# Minibinder design against a Dacrymycetaceae membrane protein

The target is a Dacrymycetaceae member of the membrane-associated proteins in eicosanoid and glutathione metabolism, or possibly one domain of it.

Target sequence: MASLDLFWQTLDTPGVALYALPIAHFLGFVPHVQKLMILRSAKDVPTLVMAEAARLEAAHANASENFPLLLGAVGAGLYAGLDTRVVNGFAVAYLVCRVVFNIAYANQTTHAVAGIRTVAYWTGTVWAMYIMVLAGNTLARKAAL

Starting binder: PPPLPPDELIVFFVRLLIKLIVVQFLFFFIKRAKIKKKEKKKKGGDDDADELEKIIKILKRLIIIVLIT

Backbone model:
Amino acid sequence: MASLDLFWQTLDTPGVALYALPIAHFLGFVPHVQKLMILRSAKDVPTLVMAEAARLEAAHANASENFPLLLGAVGAGLYAGLDTRVVNGFAVAYLVCRVVFNIAYANQTTHAVAGIRTVAYWTGTVWAMYIMVLAGNTLARKAAL
Amino acid sequence: PPPLPPDELIVFFVRLLIKLIVVQFLFFFIKRAKIKKKEKKKKGGDDDADELEKIIKILKRLIIIVLIT
């Protein structure tokens, strides 16, 4: 399919991970906009609306707190000269994890959805830390040669 | 495959950004509709609740369409 060819061509394109940085920033802002929408439409602010608003702001805060891991991993991977697909694949996977996290956190109605949220968060976070370690190892090997 | 030229790359990422934002809002609107449907059913507005269920089904189809394209 043309879409699958475009996907692989994108992952092979140097610099793709850098475009993911502004995208990740705006995706993290979406829960904040959603919070403002529900607070603006509520004439009274009942306990249930306050709880939902708190979850949306928590998702926004989590994105802001986690963003330096994405920035550091992408930056370190590019600086160390890691394979293009490795850095780009990570960045794209992180965006998917962030969207899943935001949706799961905002729509937390079951323990299964809470589990999806937790898995999405740790997948992106651990992967980012792995990229940083891999970049550090690569630089150390280059210096020893 | 050869790398994408910069203009095609920018277009691709703008489309991706829009797609991901739209998906997040579609889930948000589904939740708004489900809450309203529950309130209408509690107050005996079954015709209004059935209309909201149709809207929910349309929104779920839109999520699939956006993800496929």

All structures and binding effects described here are predicted by computation, and none is measured.

## 1. P1S

The binder's N-terminal loop begins with P1, which rests against target Q9. With serine there, the variant ranks better than the starting design and becomes the incumbent. S1 keeps the Q9 contact and adds a hydrogen bond to target D12. Unlike proline, serine carries a hydroxyl, which probably helps secure the chain end against this polar patch.

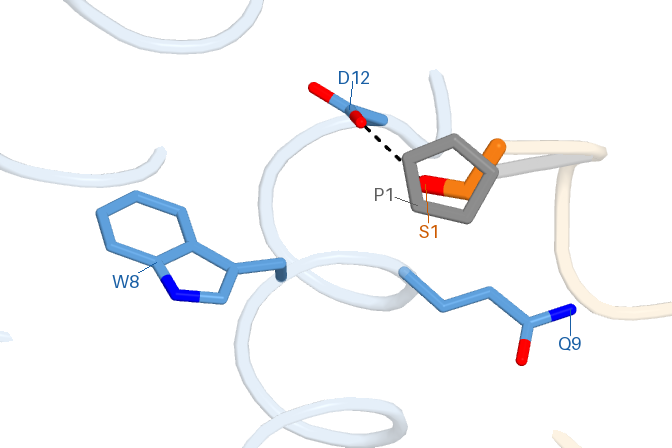
P1S near target W8, Q9 and D12, with the old side chain in gray, the new one in orange and target residues in blue. Only one of the repeated predictions is pictured each time, with dashes for its possible hydrogen bonds; a bond that most other predictions lack is treated as absent in the text.

## 2. R32K

R32, in the binder's first helix, touches target I38 and forms a salt bridge with target E52. The lysine variant ranks worse and is dropped. The salt bridge survives, but the I38 contact goes, as does the one between binder F28 and target M37. These losses alone do not establish the cause.

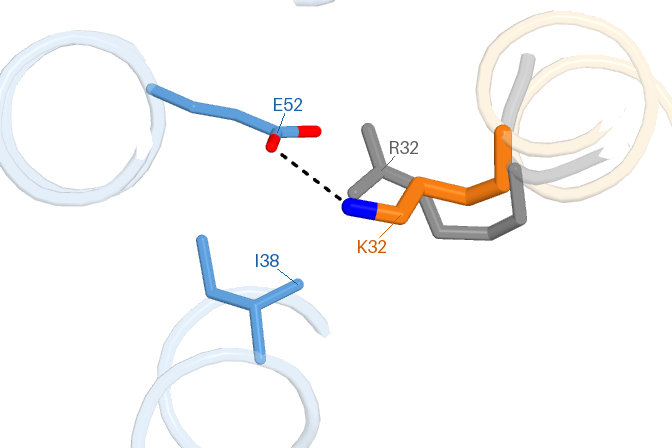
R32K beside target I38 and E52.

## 3. F13M

F13 lies early in the first helix, against target V16, Y19 and I23. Methionine ranks better, and the change joins P1S in the incumbent. M13 touches the same residues, so the contacts do not explain the gain. A flexible hydrophobic chain may simply fit this surface more easily than a rigid ring.

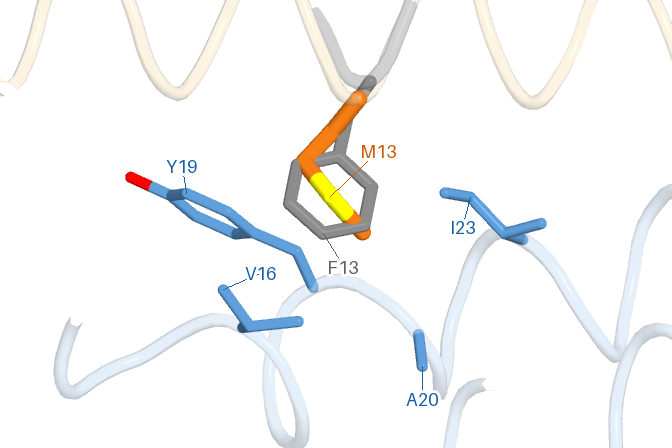
F13M with target V16, Y19, A20 and I23.

## 4. I10Q

A helical turn earlier, binder I10 leans on target Y19. Glutamine leaves the ranking about level and is not adopted. Q10 stays against the tyrosine and also hydrogen-bonds to it. The new bond may only offset the loss of hydrophobic character.

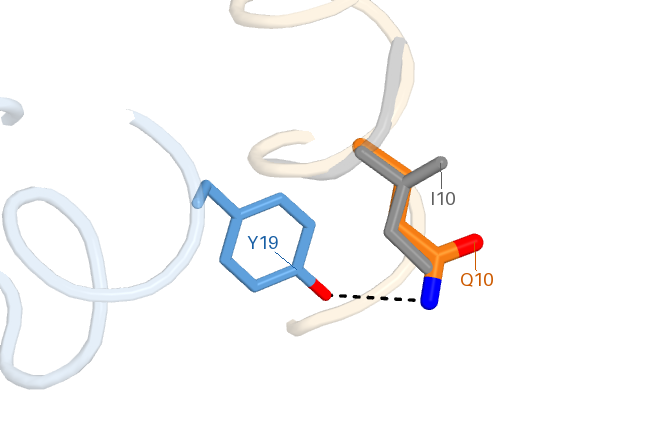
I10Q next to target Y19.

## 5. R32K

The same change is now made in the incumbent carrying M13, where R32 still meets target I38 and E52. Again it ranks worse, and arginine stays. K32 holds the salt bridge without reaching I38, and binder F28 loses target M37. Binder K31 also trades its packing against target E52 for N107. The repeat makes the penalty more credible, though its origin remains unclear.

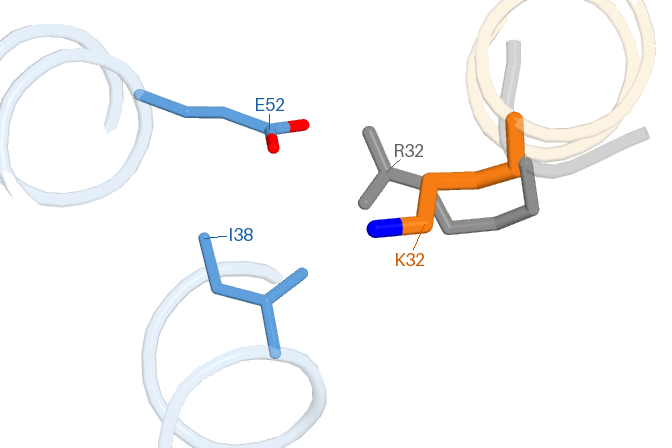
R32K with target I38 and E52.

## 6. L9K

Near the start of the first helix, L9 touches target T13 and Y19. The lysine variant is set aside because it ranks worse. K9 keeps those partners, adds target V16 and hydrogen-bonds to the backbone of target P14. Elsewhere, binder F12 gains target F7, while binder F25 loses target M37. The cost of putting a charge on a largely nonpolar surface plausibly outweighs the additions.

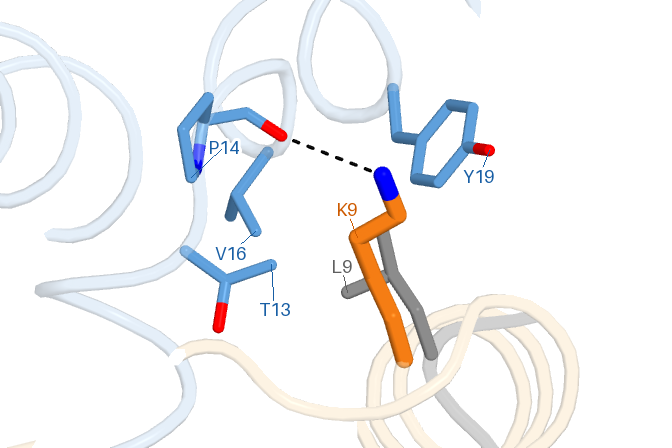
L9K among target T13, P14, V16 and Y19.

## 7. L17I

Binder L17 meets target I23, further along the same helix face. Isoleucine makes little difference to the ranking, so the incumbent keeps leucine. I17 still touches I23, although binder I10 slips off target Y19. The site seems to accept either shape of this hydrophobic side chain.

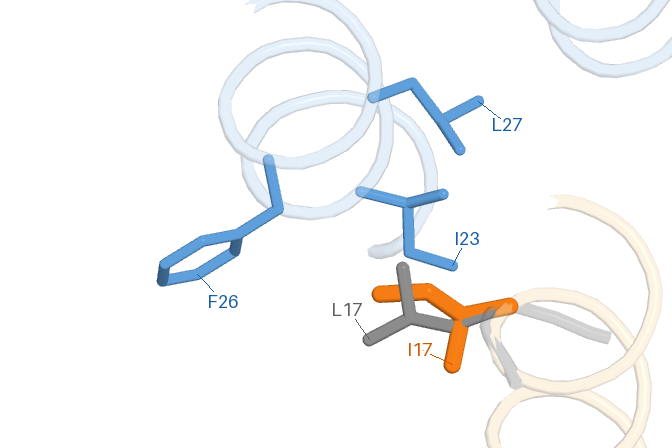
L17I near target I23, F26 and L27.

## 8. M13N

The incumbent's M13 spans target V16, Y19 and I23. Asparagine ranks worse, and methionine is retained. N13 reaches only Y19, while binder I10 loses that tyrosine and binder F12 loses target L6. A short polar side chain probably cannot cover the hydrophobic patch that phenylalanine and methionine both reach.

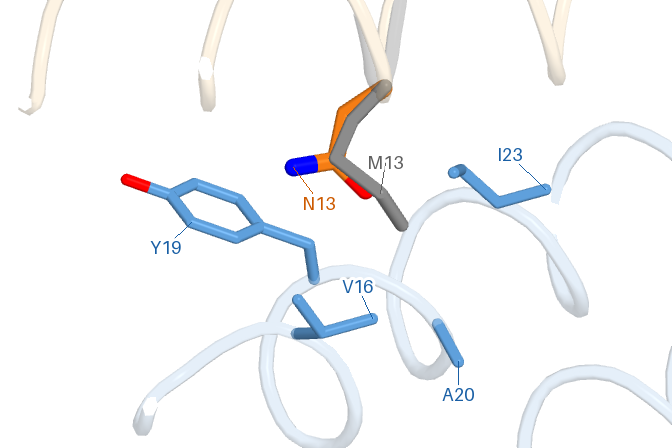
M13N with target V16, Y19, A20 and I23.

## 9. F28W

Binder F28 sits in the first helix against target Q34, M37 and I38. Enlarging it to tryptophan gives a variant that ranks worse and is not kept. W28 preserves those contacts and adds a hydrogen bond to target E52. However, the backbone hydrogen bond between binder Q24 and target Q34 disappears, and binder K31 shifts its packing from target E52 to N107. The bulkier ring may unsettle its neighbours.

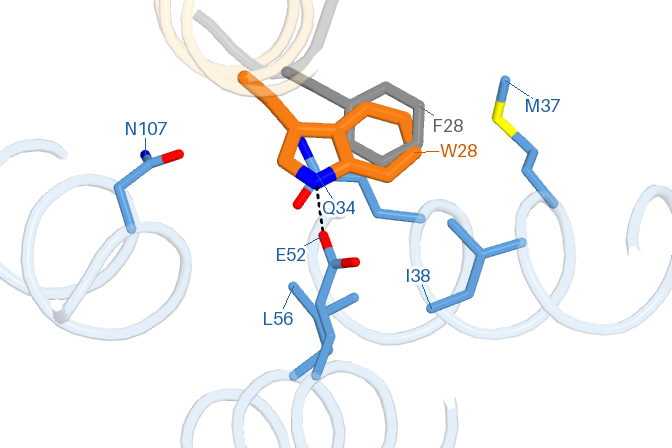
F28W among target Q34, M37, I38, E52, L56 and N107.

## 10. G45D

G45 lies in a binder loop and has no lasting contact with the target. With aspartate the design ranks about the same, and the incumbent is unchanged. D45 does not engage the target either, which likely explains why the added charge matters so little.

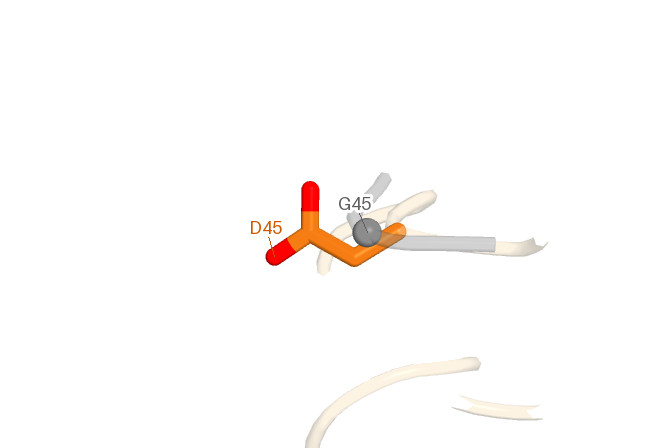
G45D, with no target residue close enough to be drawn.

## 11. L20E

Binder L20, in the first helix, lies against target L27 and V99. The glutamate variant ranks far worse and is discarded. E20 keeps both contacts and adds target L95, and binder L9 picks up target V16. The likely problem is chemical: a carboxylate among aliphatic side chains has no partner to replace the water it gives up.

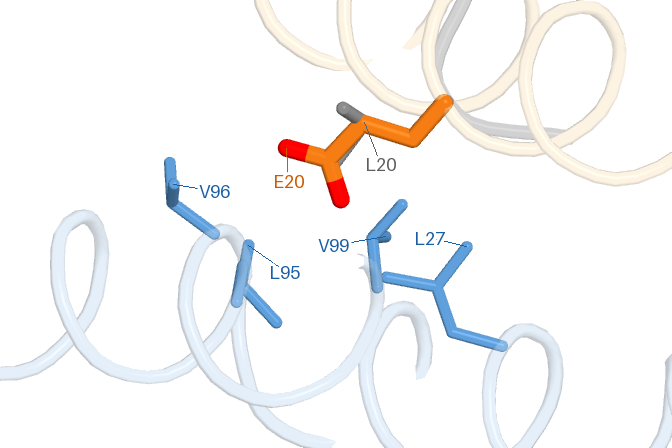
L20E with target L27, L95, V96 and V99.

## 12. F28E

This change puts glutamate in place of the ring that touches target Q34, M37 and I38. It ranks worse, so F28 remains. E28 retains only Q34. Binder F29 loses target M37 and binder R32 loses target I38, though binder K31 gains target N107. Removing the ring appears to loosen the surrounding hydrophobic cluster. Taken with the tryptophan result, this suggests that both size and nonpolar character matter here.

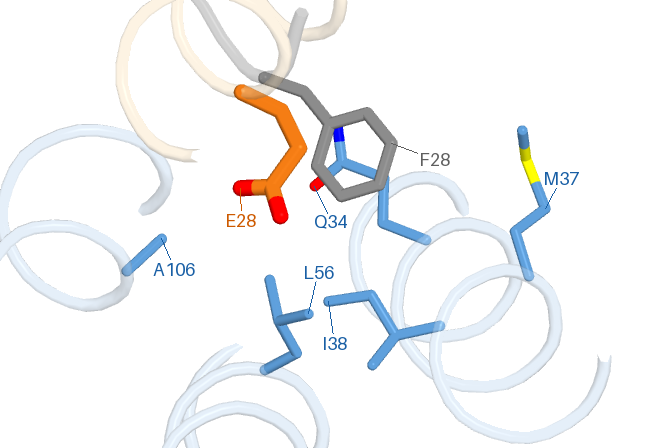
F28E near target Q34, M37, I38, L56 and A106.

## 13. L20T

Threonine now replaces the binder leucine that meets target L27 and V99. This variant ranks far worse than the incumbent, which keeps L20. T20 touches the same residues, so the contacts alone do not account for the drop. Threonine is smaller, more polar and less suited to a helix. Together with glutamate, it points to a site that needs a substantial, fully nonpolar side chain.

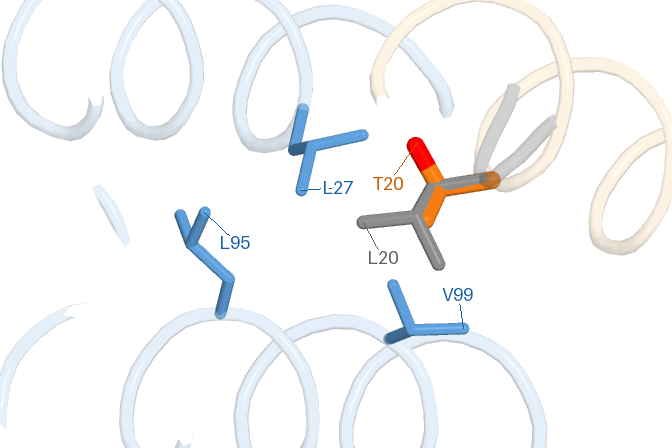
L20T beside target L27, L95 and V99.

## 14. F12V

Binder F12, early in the first helix, touches target L6 and T10. Valine ranks better and enters the incumbent alongside S1 and M13. V12 keeps L6 and gives up T10, so added contact is not the explanation. A compact hydrophobic side chain may let the binder settle more comfortably against the target's N-terminal helix.

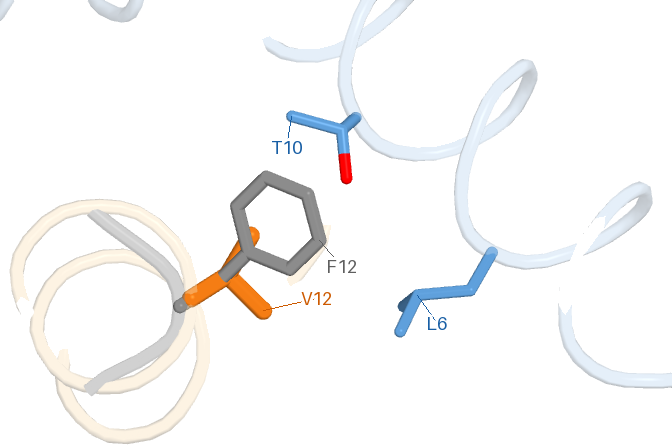
F12V with target L6 and T10.

## 15. P3H

In the binder's N-terminal loop, P3 rests on target T13. The histidine variant ranks roughly even with the incumbent and is not carried forward. H3 keeps T13, adds target P14 and hydrogen-bonds to the backbone of target D12. Meanwhile, binder S1 loses its packing against target Q9 and D12, along with its backbone hydrogen bond to D12. The gains and losses seem to cancel.

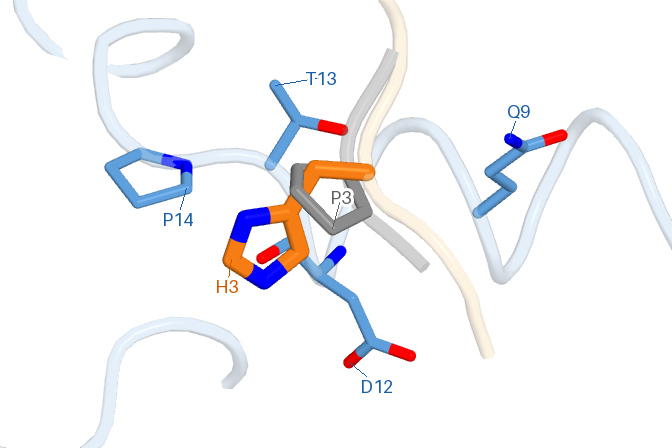
P3H near target Q9, D12, T13 and P14.

## 16. R32E

This change reverses the charge of binder R32, the partner of target I38 and E52. The ranking hardly moves, and the incumbent keeps arginine. E32 loses both the I38 contact and the salt bridge, leaving like charges close together at E52. Binder F28 loses target M37, and binder K31 gains target N107. The contacts do not explain why glutamate is tolerated when lysine ranks worse, but the result argues against an essential salt bridge.

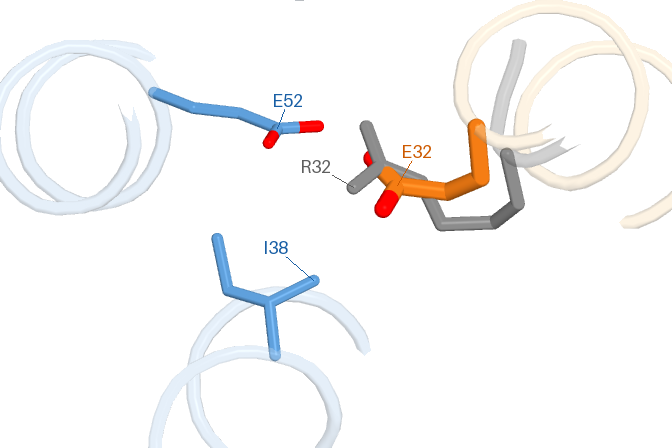
R32E beside target I38 and E52.

## 17. F29M

Binder F29 touches target M37 from the first helix. Methionine ranks about the same and is not taken up. M29 makes no persistent contact with the target, which suggests that the ring contributes little. Binder F25 and F28 also cover M37, perhaps making it redundant.

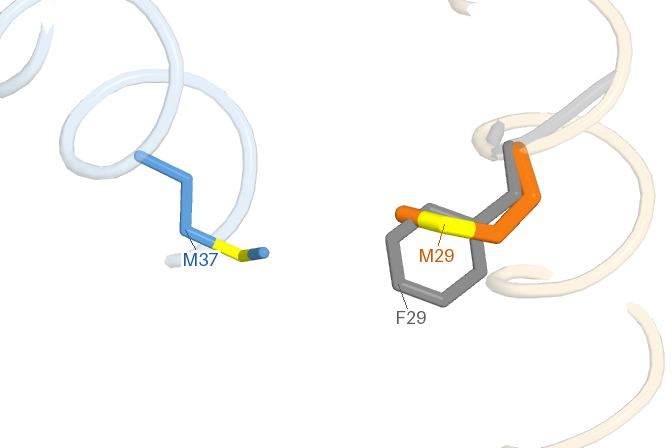
F29M next to target M37.

## 18. K41E

K41 lies late in the binder's first helix, clear of the target. Swapping it for glutamate leaves the ranking essentially unchanged, and lysine stays. E41 forms no stable target contact either, so its charge probably has little bearing on the interface.

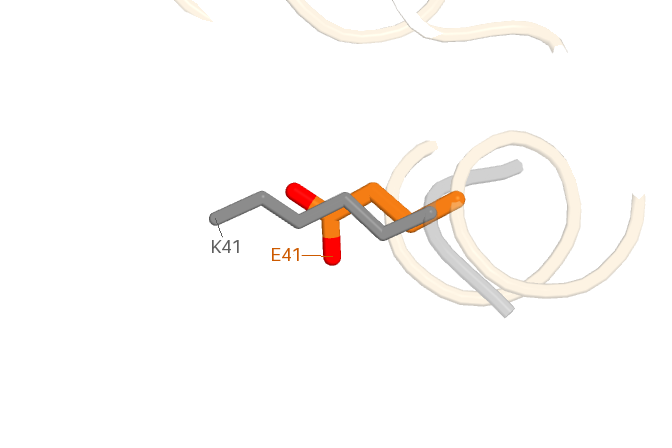
K41E, with no target residue near enough to be shown.

## The resulting design

The best design overall carries P1S, F12V and F13M. It ranks far better than the starting binder, and its interface is predicted with confidence.

Final binder: SPPLPPDELIVVMVRLLIKLIVVQFLFFFIKRAKIKKKEKKKKGGDDDADELEKIIKILKRLIIIVLIT

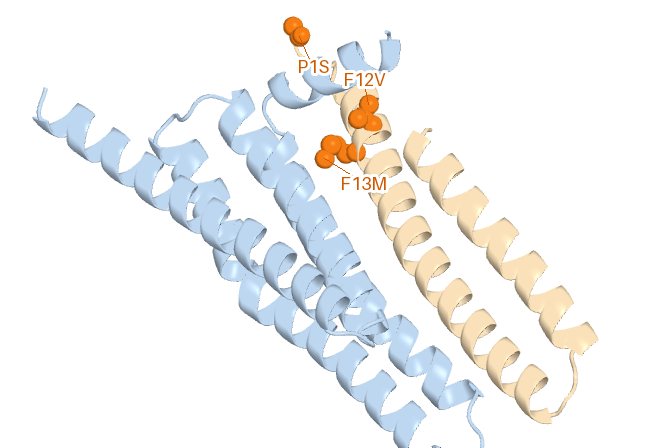
The whole final complex, with the target in pale blue, the binder in pale orange and side chains that differ from the start as orange spheres.

## What this target wants from a binder

The predictions favor a helix with a long hydrophobic face, preceded by a loop that hydrogen-bonds to target Q9, D12 and T13. In that loop, serine is preferred to proline at binder position 1.

The most sensitive binder position tested is 20, where leucine meets target L27 and V99. Position 13 favors a long nonpolar side chain across target V16, Y19 and I23, with methionine ahead of phenylalanine. Position 28 favors phenylalanine against target Q34, M37 and I38. Position 12 does better with compact valine beside target L6, and position 9 with leucine than with lysine. Arginine is a reasonable choice at 32, although its salt bridge appears dispensable.

Binder P2, L4, I21, Q24, F25, F27 and K31 also form the modelled interface, with Q24 hydrogen-bonding to target Q34 and N102, and K31 pairing with target E52. None is varied here, so their preferences are untested. Positions 3, 10, 17, 29, 41 and 45 each tolerate the change tried.

The predictions argue against polar or charged residues at 13 and especially 20, lysine at 9 or 32, and tryptophan or glutamate at 28. They also give little reason to chase extra hydrogen bonds along the helix, where matching the size and hydrophobicity of the target surface appears to matter more.